Biochemist: What are the two sequences?

Structural biologist: The target is MBT domain-containing protein 1-like from Clupeocephala, possibly just one domain of it: YSNLPFRWFEYLKESKSLAAPVNLFNKEVPNHRFCPGMKLEAVDLMEPRLVCVATVTRIVHRLLRIHFDGWEDEYDQWVDCESPDLYPVGWCQLTGYQLQPPAVTAGSRELQSASKQRKKSQQYKGQKK

The starting design is a 63-residue helical minibinder: NREAEKERRIKELKEIIEGLKEVIQELETSPRAQYYSGQESILQIAKAEKYKFKEELEEVESQ

The two are predicted to dock like this:
């Protein structure tokens, strides 16, 4: 083990460096204006190549519950209000990225969710008509 | 007015803390929480925020 505990003051002096000022690390809550019911486009963190139609369904201070429209609530994800994985409506159209639309079938959603996950990964191999 | 502001802040802090407890419980019991990989998980953010607001609540209550 090291014979000397690490000391920030000594390290900054030896490296001739400045610590980033504390105020650059704003720890105060952003005054975000998200509200329940707002729509956005969100990365699915379980399949991060996908950007999906989503709804903010709950807010706890800076944390947002993101629901993927048409999918079961068990696929919801909590994110920070400043998450880089949230985009405004229209982002995919503007950038040319493919937007995953809401799931459309509610009557057998549980079976279709499992099947759609497999079909999503195989869909581009020629599941067309 | 000052006492009313203190009581309002105490209520706000208690509501935020309760909400964070619920988020933490949900994330700790969810099988999907293990897929939230990254530099800092939402679970750790929620715990850090809860600790911060608990400290603030103690400060306000001691005034």
């Amino acid at each position: 083990y090291s014979n000397l505990p690490f000391r920030w003051f000594e390290y900054l002096k030896e490296s001739k460096s400045l610590a980033a000022p504390v105020n650059l690390f704003n720890k105060e809550v952003p005054n975000h204006r998200f509200c329940p019911g707002m729509k956005l486009e969100a990365v699915d963190l379980m399949e991060p190549r996908l950007v999906c139609v989503a709804t903010v369904t709950r807010i706890v201070h800076r944390l947002l519950r993101i629901h993927f429209d048409g999918w079961e609530d068990e696929y919801d994800q909590w994110v920070d209000c400043e998450s880089p994985d949230l985009y405004p409506v229209g982002w995919c159209q503007l950038t040319g990225y493919q937007l995953q639309p809401p799931a459309v079938t509610a009557g057998s959603r549980e079976l279709q969710s499992a099947s759609k996950q497999r079909k999503k990964s195989q869909q581009y191999k020629g599941q067309k008509k | 007015n000052r006492e009313a502001e203190k009581e309002r802040r105490i209520k706000e802090l208690k509501e935020i803390i309760e909400g964070l407890k619920e988020v933490i419980q949900e994330l700790e019991t969810s099988p999907r929480a293990q897929y939230y990989s990254g530099q800092e998980s939402i679970l750790q953010i929620a715990k850090a925020e809860k600790y911060k607001f608990k400290e603030e609540l103690e400060e306000v209550e001691s005034q």

Biochemist: And the site?

Structural biologist: Target strands supply the hydrophobic V60, L63, W78 and V79, along with R58, R65, Q77 and D80. Loops add D44, L45, M46, H61, R62 and D76, and a helix adds E74 and Y75. Every structure and binding outcome here is computed, not measured. All mutations are in the binder, and each trial is compared with the parent, the best design so far.

Biochemist: What does the first trial, V23Y with F53L, do?

Structural biologist: V23, in helix 1, rests on target V60 and W78; F53, in helix 3, lies against target H61. The pair is predicted to destabilize the complex greatly. No reliable pose emerges, so the new contacts are unknown. Tyrosine may be too bulky for valine's place, though F53L could contribute.

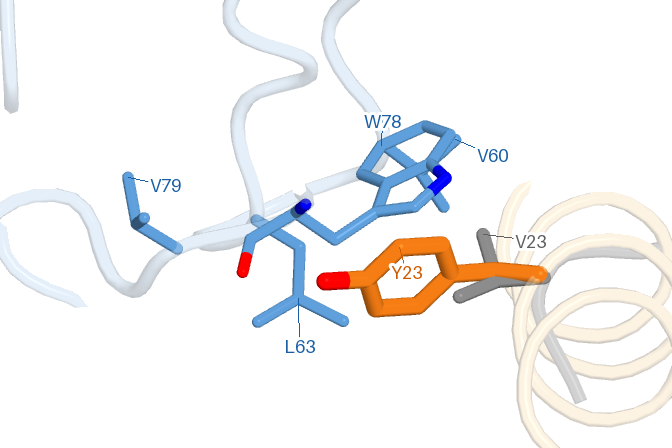
V23Y near target V60, L63, W78 and V79, with the variant laid onto the parent's pose (old side chain gray, new orange, target residues blue). Each close-up shows one of several predicted models, with close polar atoms joined by dashes; the text goes by what most predictions agree on, which may be fewer bonds.

Biochemist: And V23W with Y36V?

Structural biologist: Besides that same valine, this replaces Y36, a loop residue touching target L45 and Q77. Severe destabilization is predicted, again without a trustworthy pose. Both trials put an aromatic ring at 23, which suggests crowding, but shrinking Y36 may also cost contact.

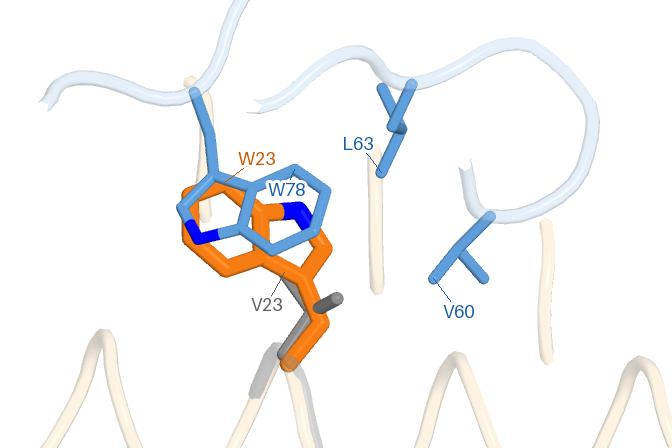
V23W near target V60, L63 and W78, with the variant laid onto the parent's pose.

Biochemist: What about L27F and F53Y?

Structural biologist: L27, in helix 1, only grazes target W78, and F53 meets H61. These are predicted to destabilize the complex sharply. Yet F27 lies against W78, Y53 adds a hydrogen bond to H61, and binder I42 reaches target D80. The contacts don't explain the loss.

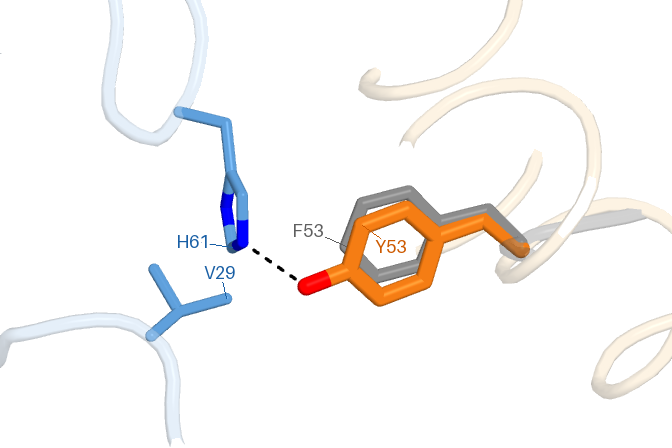
F53Y near target V29 and H61, with the parent laid onto the new pose.

Biochemist: Suppose we take E26F and R32K.

Structural biologist: E26, in helix 1, forms a salt bridge with target R65 and a hydrogen bond to W78. R32, in helix 2, contacts target M46, E74 and Y75 and hydrogen-bonds to the E74 backbone. Predicted stability is about unchanged, so the starting design remains the parent. F26 lies across R65, D76 and W78, while K32 keeps arginine's neighbors without the hydrogen bond. Binder S37 gains a backbone hydrogen bond with target L45, and binder Y35 leaves M46. The gains may offset the lost polar bonds.

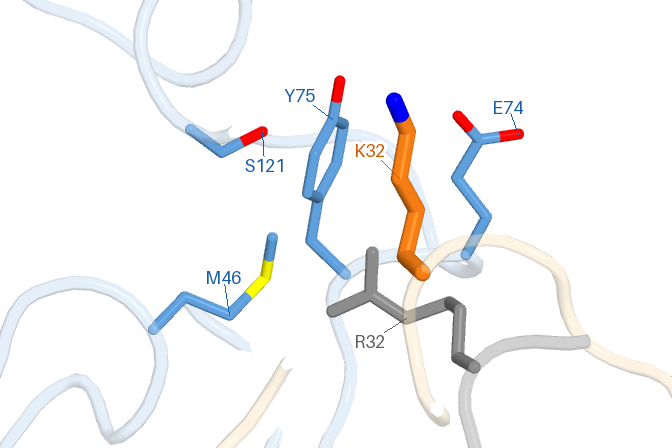
R32K near target M46, E74, Y75 and S121.

Biochemist: How about V23I with G38S?

Structural biologist: V23 sits on target V60 and W78, and G38, in helix 3, has no lasting contact. This combination is predicted to stabilize the complex and becomes the parent. I23 keeps valine's partners and also reaches L63, while S38 brushes target L45. Binder Y35 and E49 lose touch with target M46 and R62. One extra carbon plausibly fills the hydrophobic patch without a ring's bulk, although serine may share the credit.

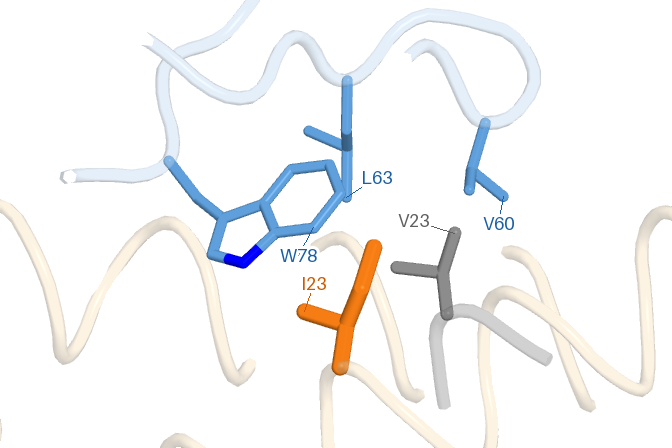
V23I near target V60, L63 and W78.

Biochemist: What do Y36M and E40Q do on that background?

Structural biologist: In this parent, Y36 rests on target M46, and E40, in helix 3, makes no sustained contact. The pair is predicted to stabilize the complex further, so both are carried forward. M36 touches both L45 and M46, perhaps because a flexible hydrophobic chain fits that loop well. Q40 has no regular partner, but it removes a negative charge, and the two effects can't be separated.

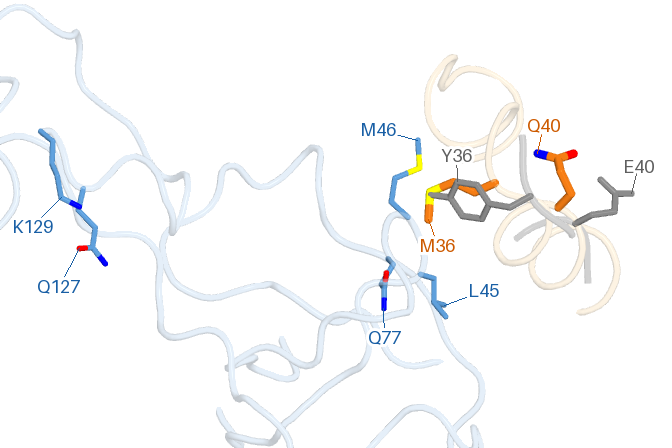
Y36M and E40Q near target L45, M46, Q77, Q127 and K129.

Biochemist: Then R32I with A33L, both in helix 2?

Structural biologist: R32 now leans on target Y75, and A33 has no consistent partner. The predicted complex is about as stable as before, and the parent stays. I32 contacts M46, E74 and Y75, L33 skims D76, and binder Q39 gains contact with W78. Position 32 apparently can do without a positive charge.

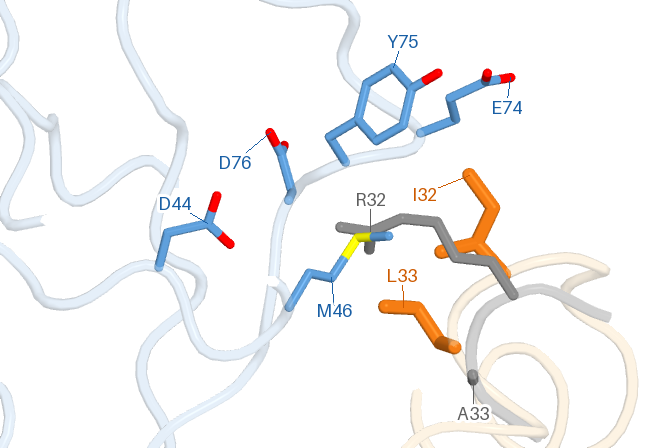
R32I and A33L near target D44, M46, E74, Y75 and D76.

Biochemist: And E22M with R32V?

Structural biologist: E22, in helix 1, makes a salt bridge with target R58, and R32 meets Y75. Together the mutations are predicted to destabilize the complex. M22 finds no lasting partner, V32 touches M46 instead of Y75, and binder E26 loses its hydrogen bond to W78. The missing salt bridge is a plausible cause, though valine may also be too short.

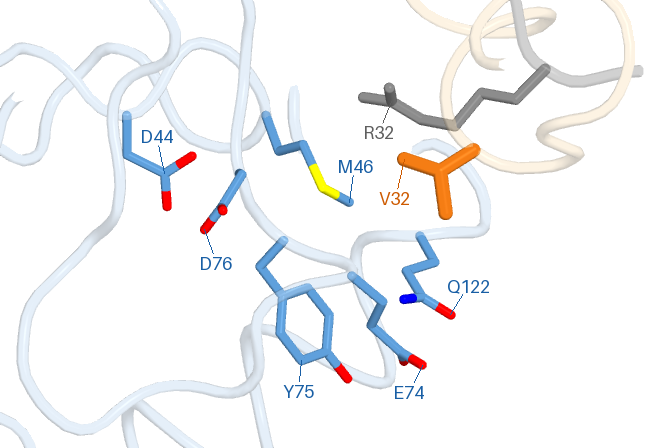
R32V near target D44, M46, E74, Y75, D76 and Q122.

Biochemist: What happens with E22D and Y35K?

Structural biologist: E22 pairs with target R58, and Y35, in helix 2, hardly meets M46. Little change in stability is predicted, so neither is kept. D22 preserves the salt bridge, and K35 makes no regular contact. A shorter acid seems sufficient, and the tyrosine was probably contributing little.

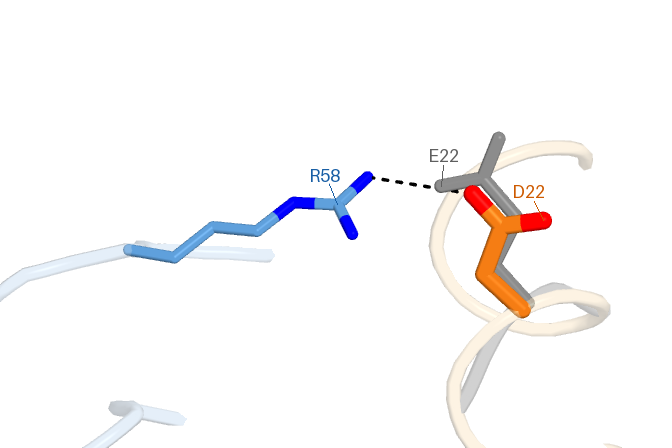
E22D beside target R58.

Biochemist: What about Q39L and I42L, in helix 3?

Structural biologist: Q39 lies against target Q77 and hydrogen-bonds to the W78 backbone; I42 covers L63, W78 and V79. The prediction is a strongly destabilized complex. L39 only grazes L45, and L42 loses L63. Binder I16, R32 and S38 also part from target H61, Y75 and L45. Leucine's side chain cannot replace glutamine's hydrogen bond, and its branching differs from isoleucine's, so either change could unsettle the fit.

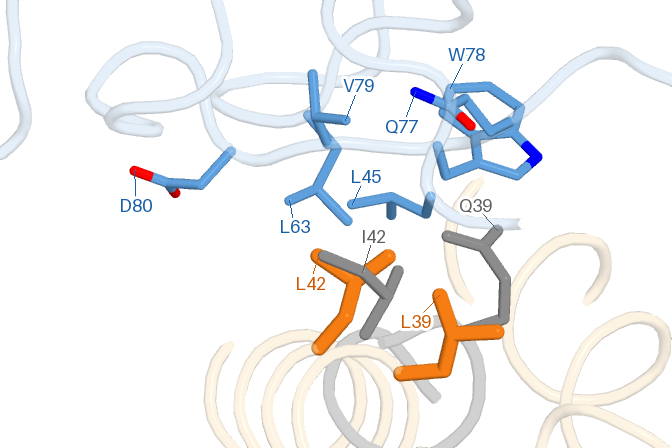
I42L and Q39L near target L45, L63, Q77, W78, V79 and D80.

Biochemist: And K52R with S62A?

Structural biologist: Both are in helix 3, and neither holds a contact with the target. They are predicted to leave stability much as it is, and the parent stands. R52 just brushes target V29 and H61, while A62 gains nothing, as seems reasonable for mild changes outside the main interface.

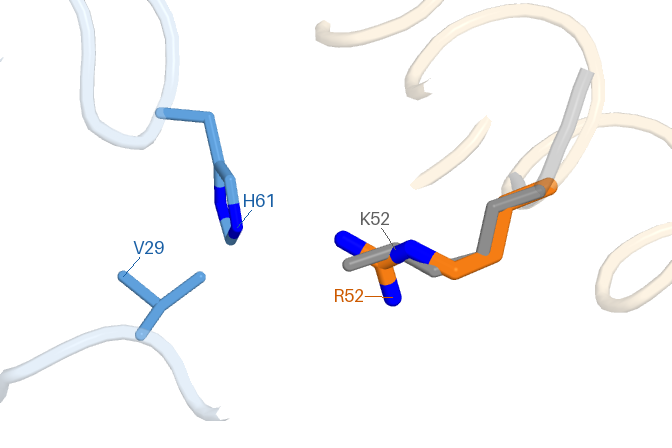
K52R near target V29 and H61.

Biochemist: How does E22A with Q39L fare?

Structural biologist: E22 has its salt bridge to target R58, and Q39 its hold on Q77 and the W78 backbone. This pair is predicted to destabilize the complex heavily. Neither replacement keeps a lasting contact. Both trials containing Q39L fare poorly, as do both removing the acid at 22, which suggests these polar links matter without apportioning the loss.

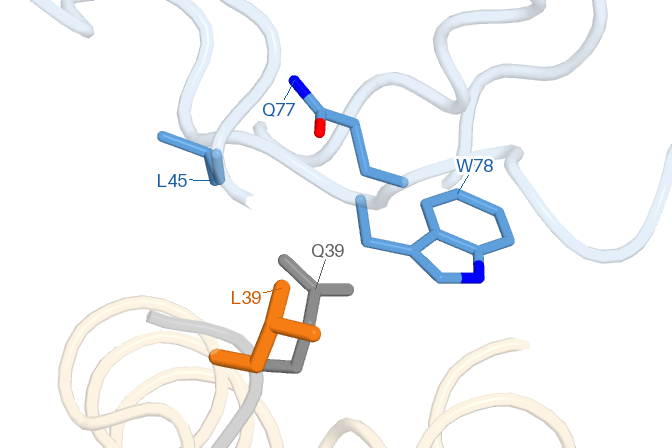
Q39L near target L45, Q77 and W78.

Biochemist: What of S38M with I42L?

Structural biologist: S38 now sits against target L45, and I42 against L63, W78 and V79. A large destabilization is predicted. M38 merely skims L45 and D85, while L42 keeps isoleucine's partners and adds D80. Binder R32 regains its hydrogen bond to target E74, but binder I16 and Q39 lose H61 and Q77. Methionine's length or leucine's shape may shift the binder.

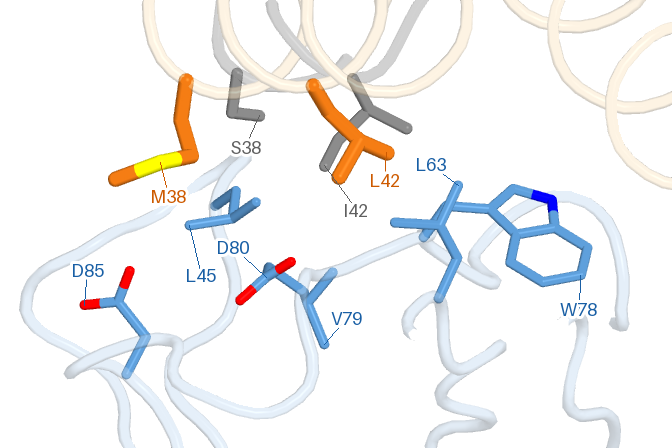
I42L and S38M near target L45, L63, W78, V79, D80 and D85.

Biochemist: And S38E with A46Y?

Structural biologist: S38 touches target L45, and binder A46, in helix 3, scarcely reaches target L63. These are predicted to destabilize the complex greatly. E38 still meets L45, and Y46 contacts L63 and hydrogen-bonds to D80. However, binder I42 loses W78 and V79, and E26 loses its hydrogen bond to W78. The larger side chains may prop helix 3 away from the hydrophobic patch.

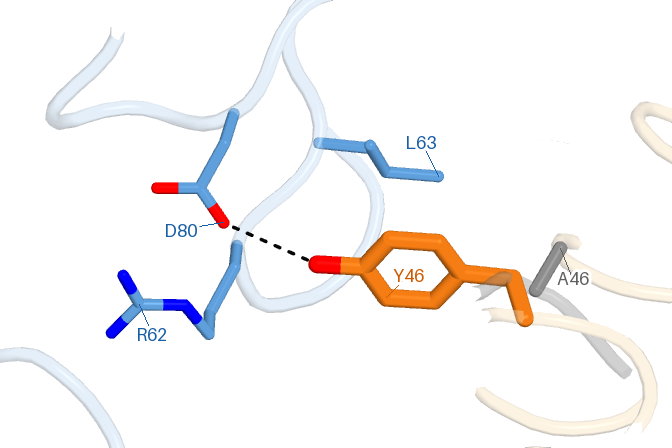
A46Y near target R62, L63 and D80.

Biochemist: What do I23F and M36I give?

Structural biologist: I23 nestles among target V60, L63 and W78, and M36 rests on L45 and M46. Major destabilization is predicted, with no dependable pose. Every aromatic tried at 23 has this result, consistent with limited room. Still, the isoleucine at 36 could also fit poorly, as could the earlier valine.

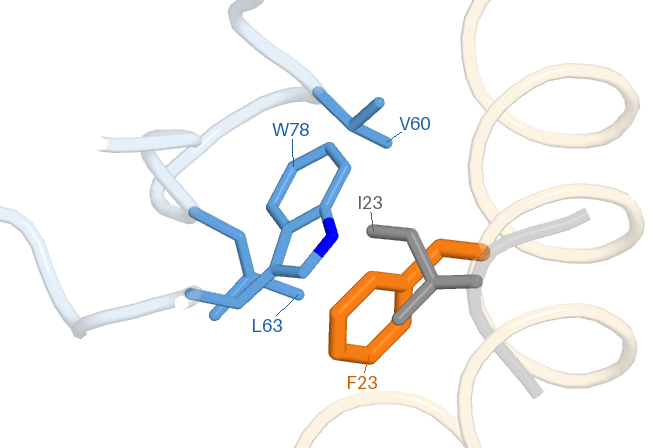
I23F near target V60, L63 and W78, with the variant laid onto the parent's pose.

Biochemist: How about N1S with E22D?

Structural biologist: N1, at the binder's tip, has no regular target partner, and E22 pairs with R58. Predicted stability is essentially the same, so the parent is retained. S1 stays free and D22 again keeps the salt bridge, suggesting that charge matters more than length there.

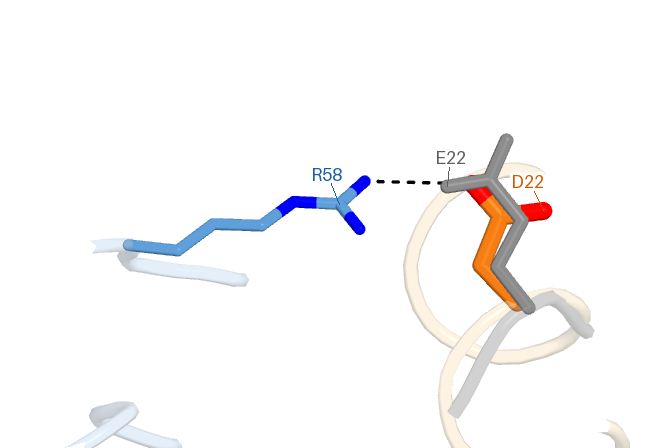
E22D alongside target R58.

Biochemist: And I16L with L20P, in helix 1?

Structural biologist: I16 contacts target H61, and L20 contacts V60. The mutations are predicted to destabilize the complex. L16 stays on H61 and adds a hydrogen bond involving the backbone, P20 touches V60 and H61, and binder I45 and E49 reach target L63 and H61. Those gains don't account for the result. Proline lacks the amide hydrogen a helix needs, so strain is a possible explanation.

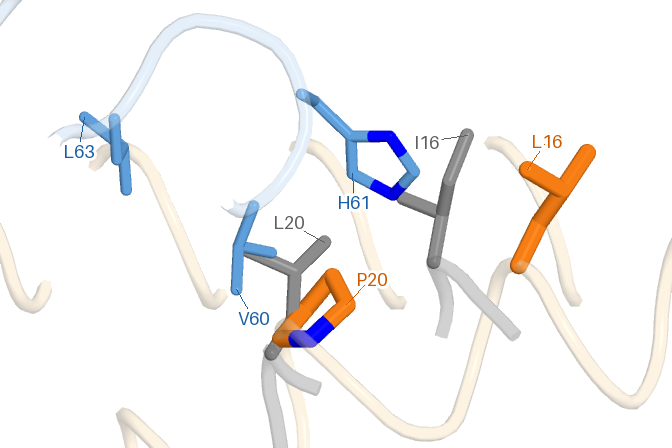
L20P and I16L near target V60, H61 and L63.

Biochemist: What about I16E with G19F?

Structural biologist: I16 lies on target H61, and G19, also in helix 1, is only just in reach of R58 and V60. The complex is predicted to be far less stable. E16 hardly touches V60 and H61. F19 settles on V60 and binder E49 reaches H61, but binder I23 loses L63. The ring may displace helix 1, while glutamate gives up a hydrophobic contact.

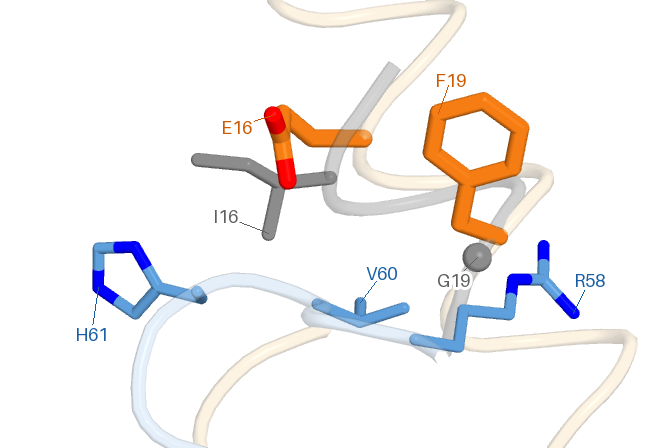
I16E and G19F near target R58, V60 and H61.

Biochemist: Which design is best overall?

Structural biologist: The one carrying V23I, G38S, Y36M and E40Q. It has a confidently modelled interface and is predicted to form a far more stable complex than the starting design: NREAEKERRIKELKEIIEGLKEIIQELETSPRAQYMSSQQSILQIAKAEKYKFKEELEEVESQ

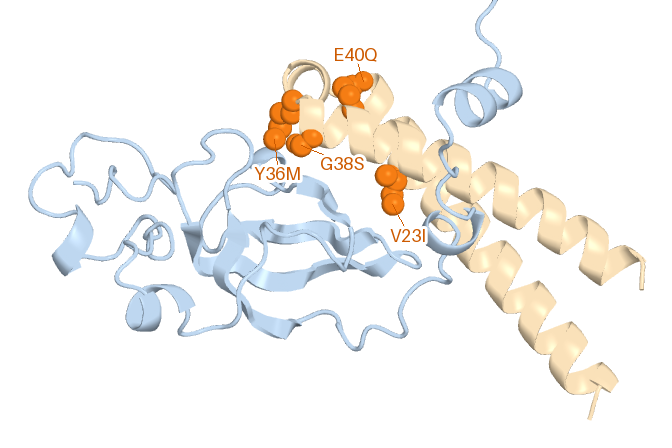
The whole final complex, with the target pale blue, the binder pale orange and side chains that differ from the start as orange spheres.

Biochemist: So what does this target want from a binder?

Structural biologist: Mutations come in pairs here, so individual preferences are inferences. The predictions favor closely fitting aliphatic side chains on the target's V60, L63, W78 and V79 patch, supplied by binder L20, I23 and I42. Binder I16 and F53 meet target H61, while flexible M36 and small S38 suit the target's L45 and M46 loop.

Around those, they favor an acid at binder position 22 for target R58, and glutamine at 39 for target Q77 and the W78 backbone. Binder E26 pairs with target R65 and W78, and R32 meets target Y75, though both appear to tolerate some substitution.

They disfavor aromatics at 23, leucine at 39 or 42, and proline within helix 1. Added bulk at 19, 27, 38 or 46 and a charge at 16 are also suspect. A new contact is no guarantee of better predicted binding, especially when it comes at the expense of the central hydrophobic fit.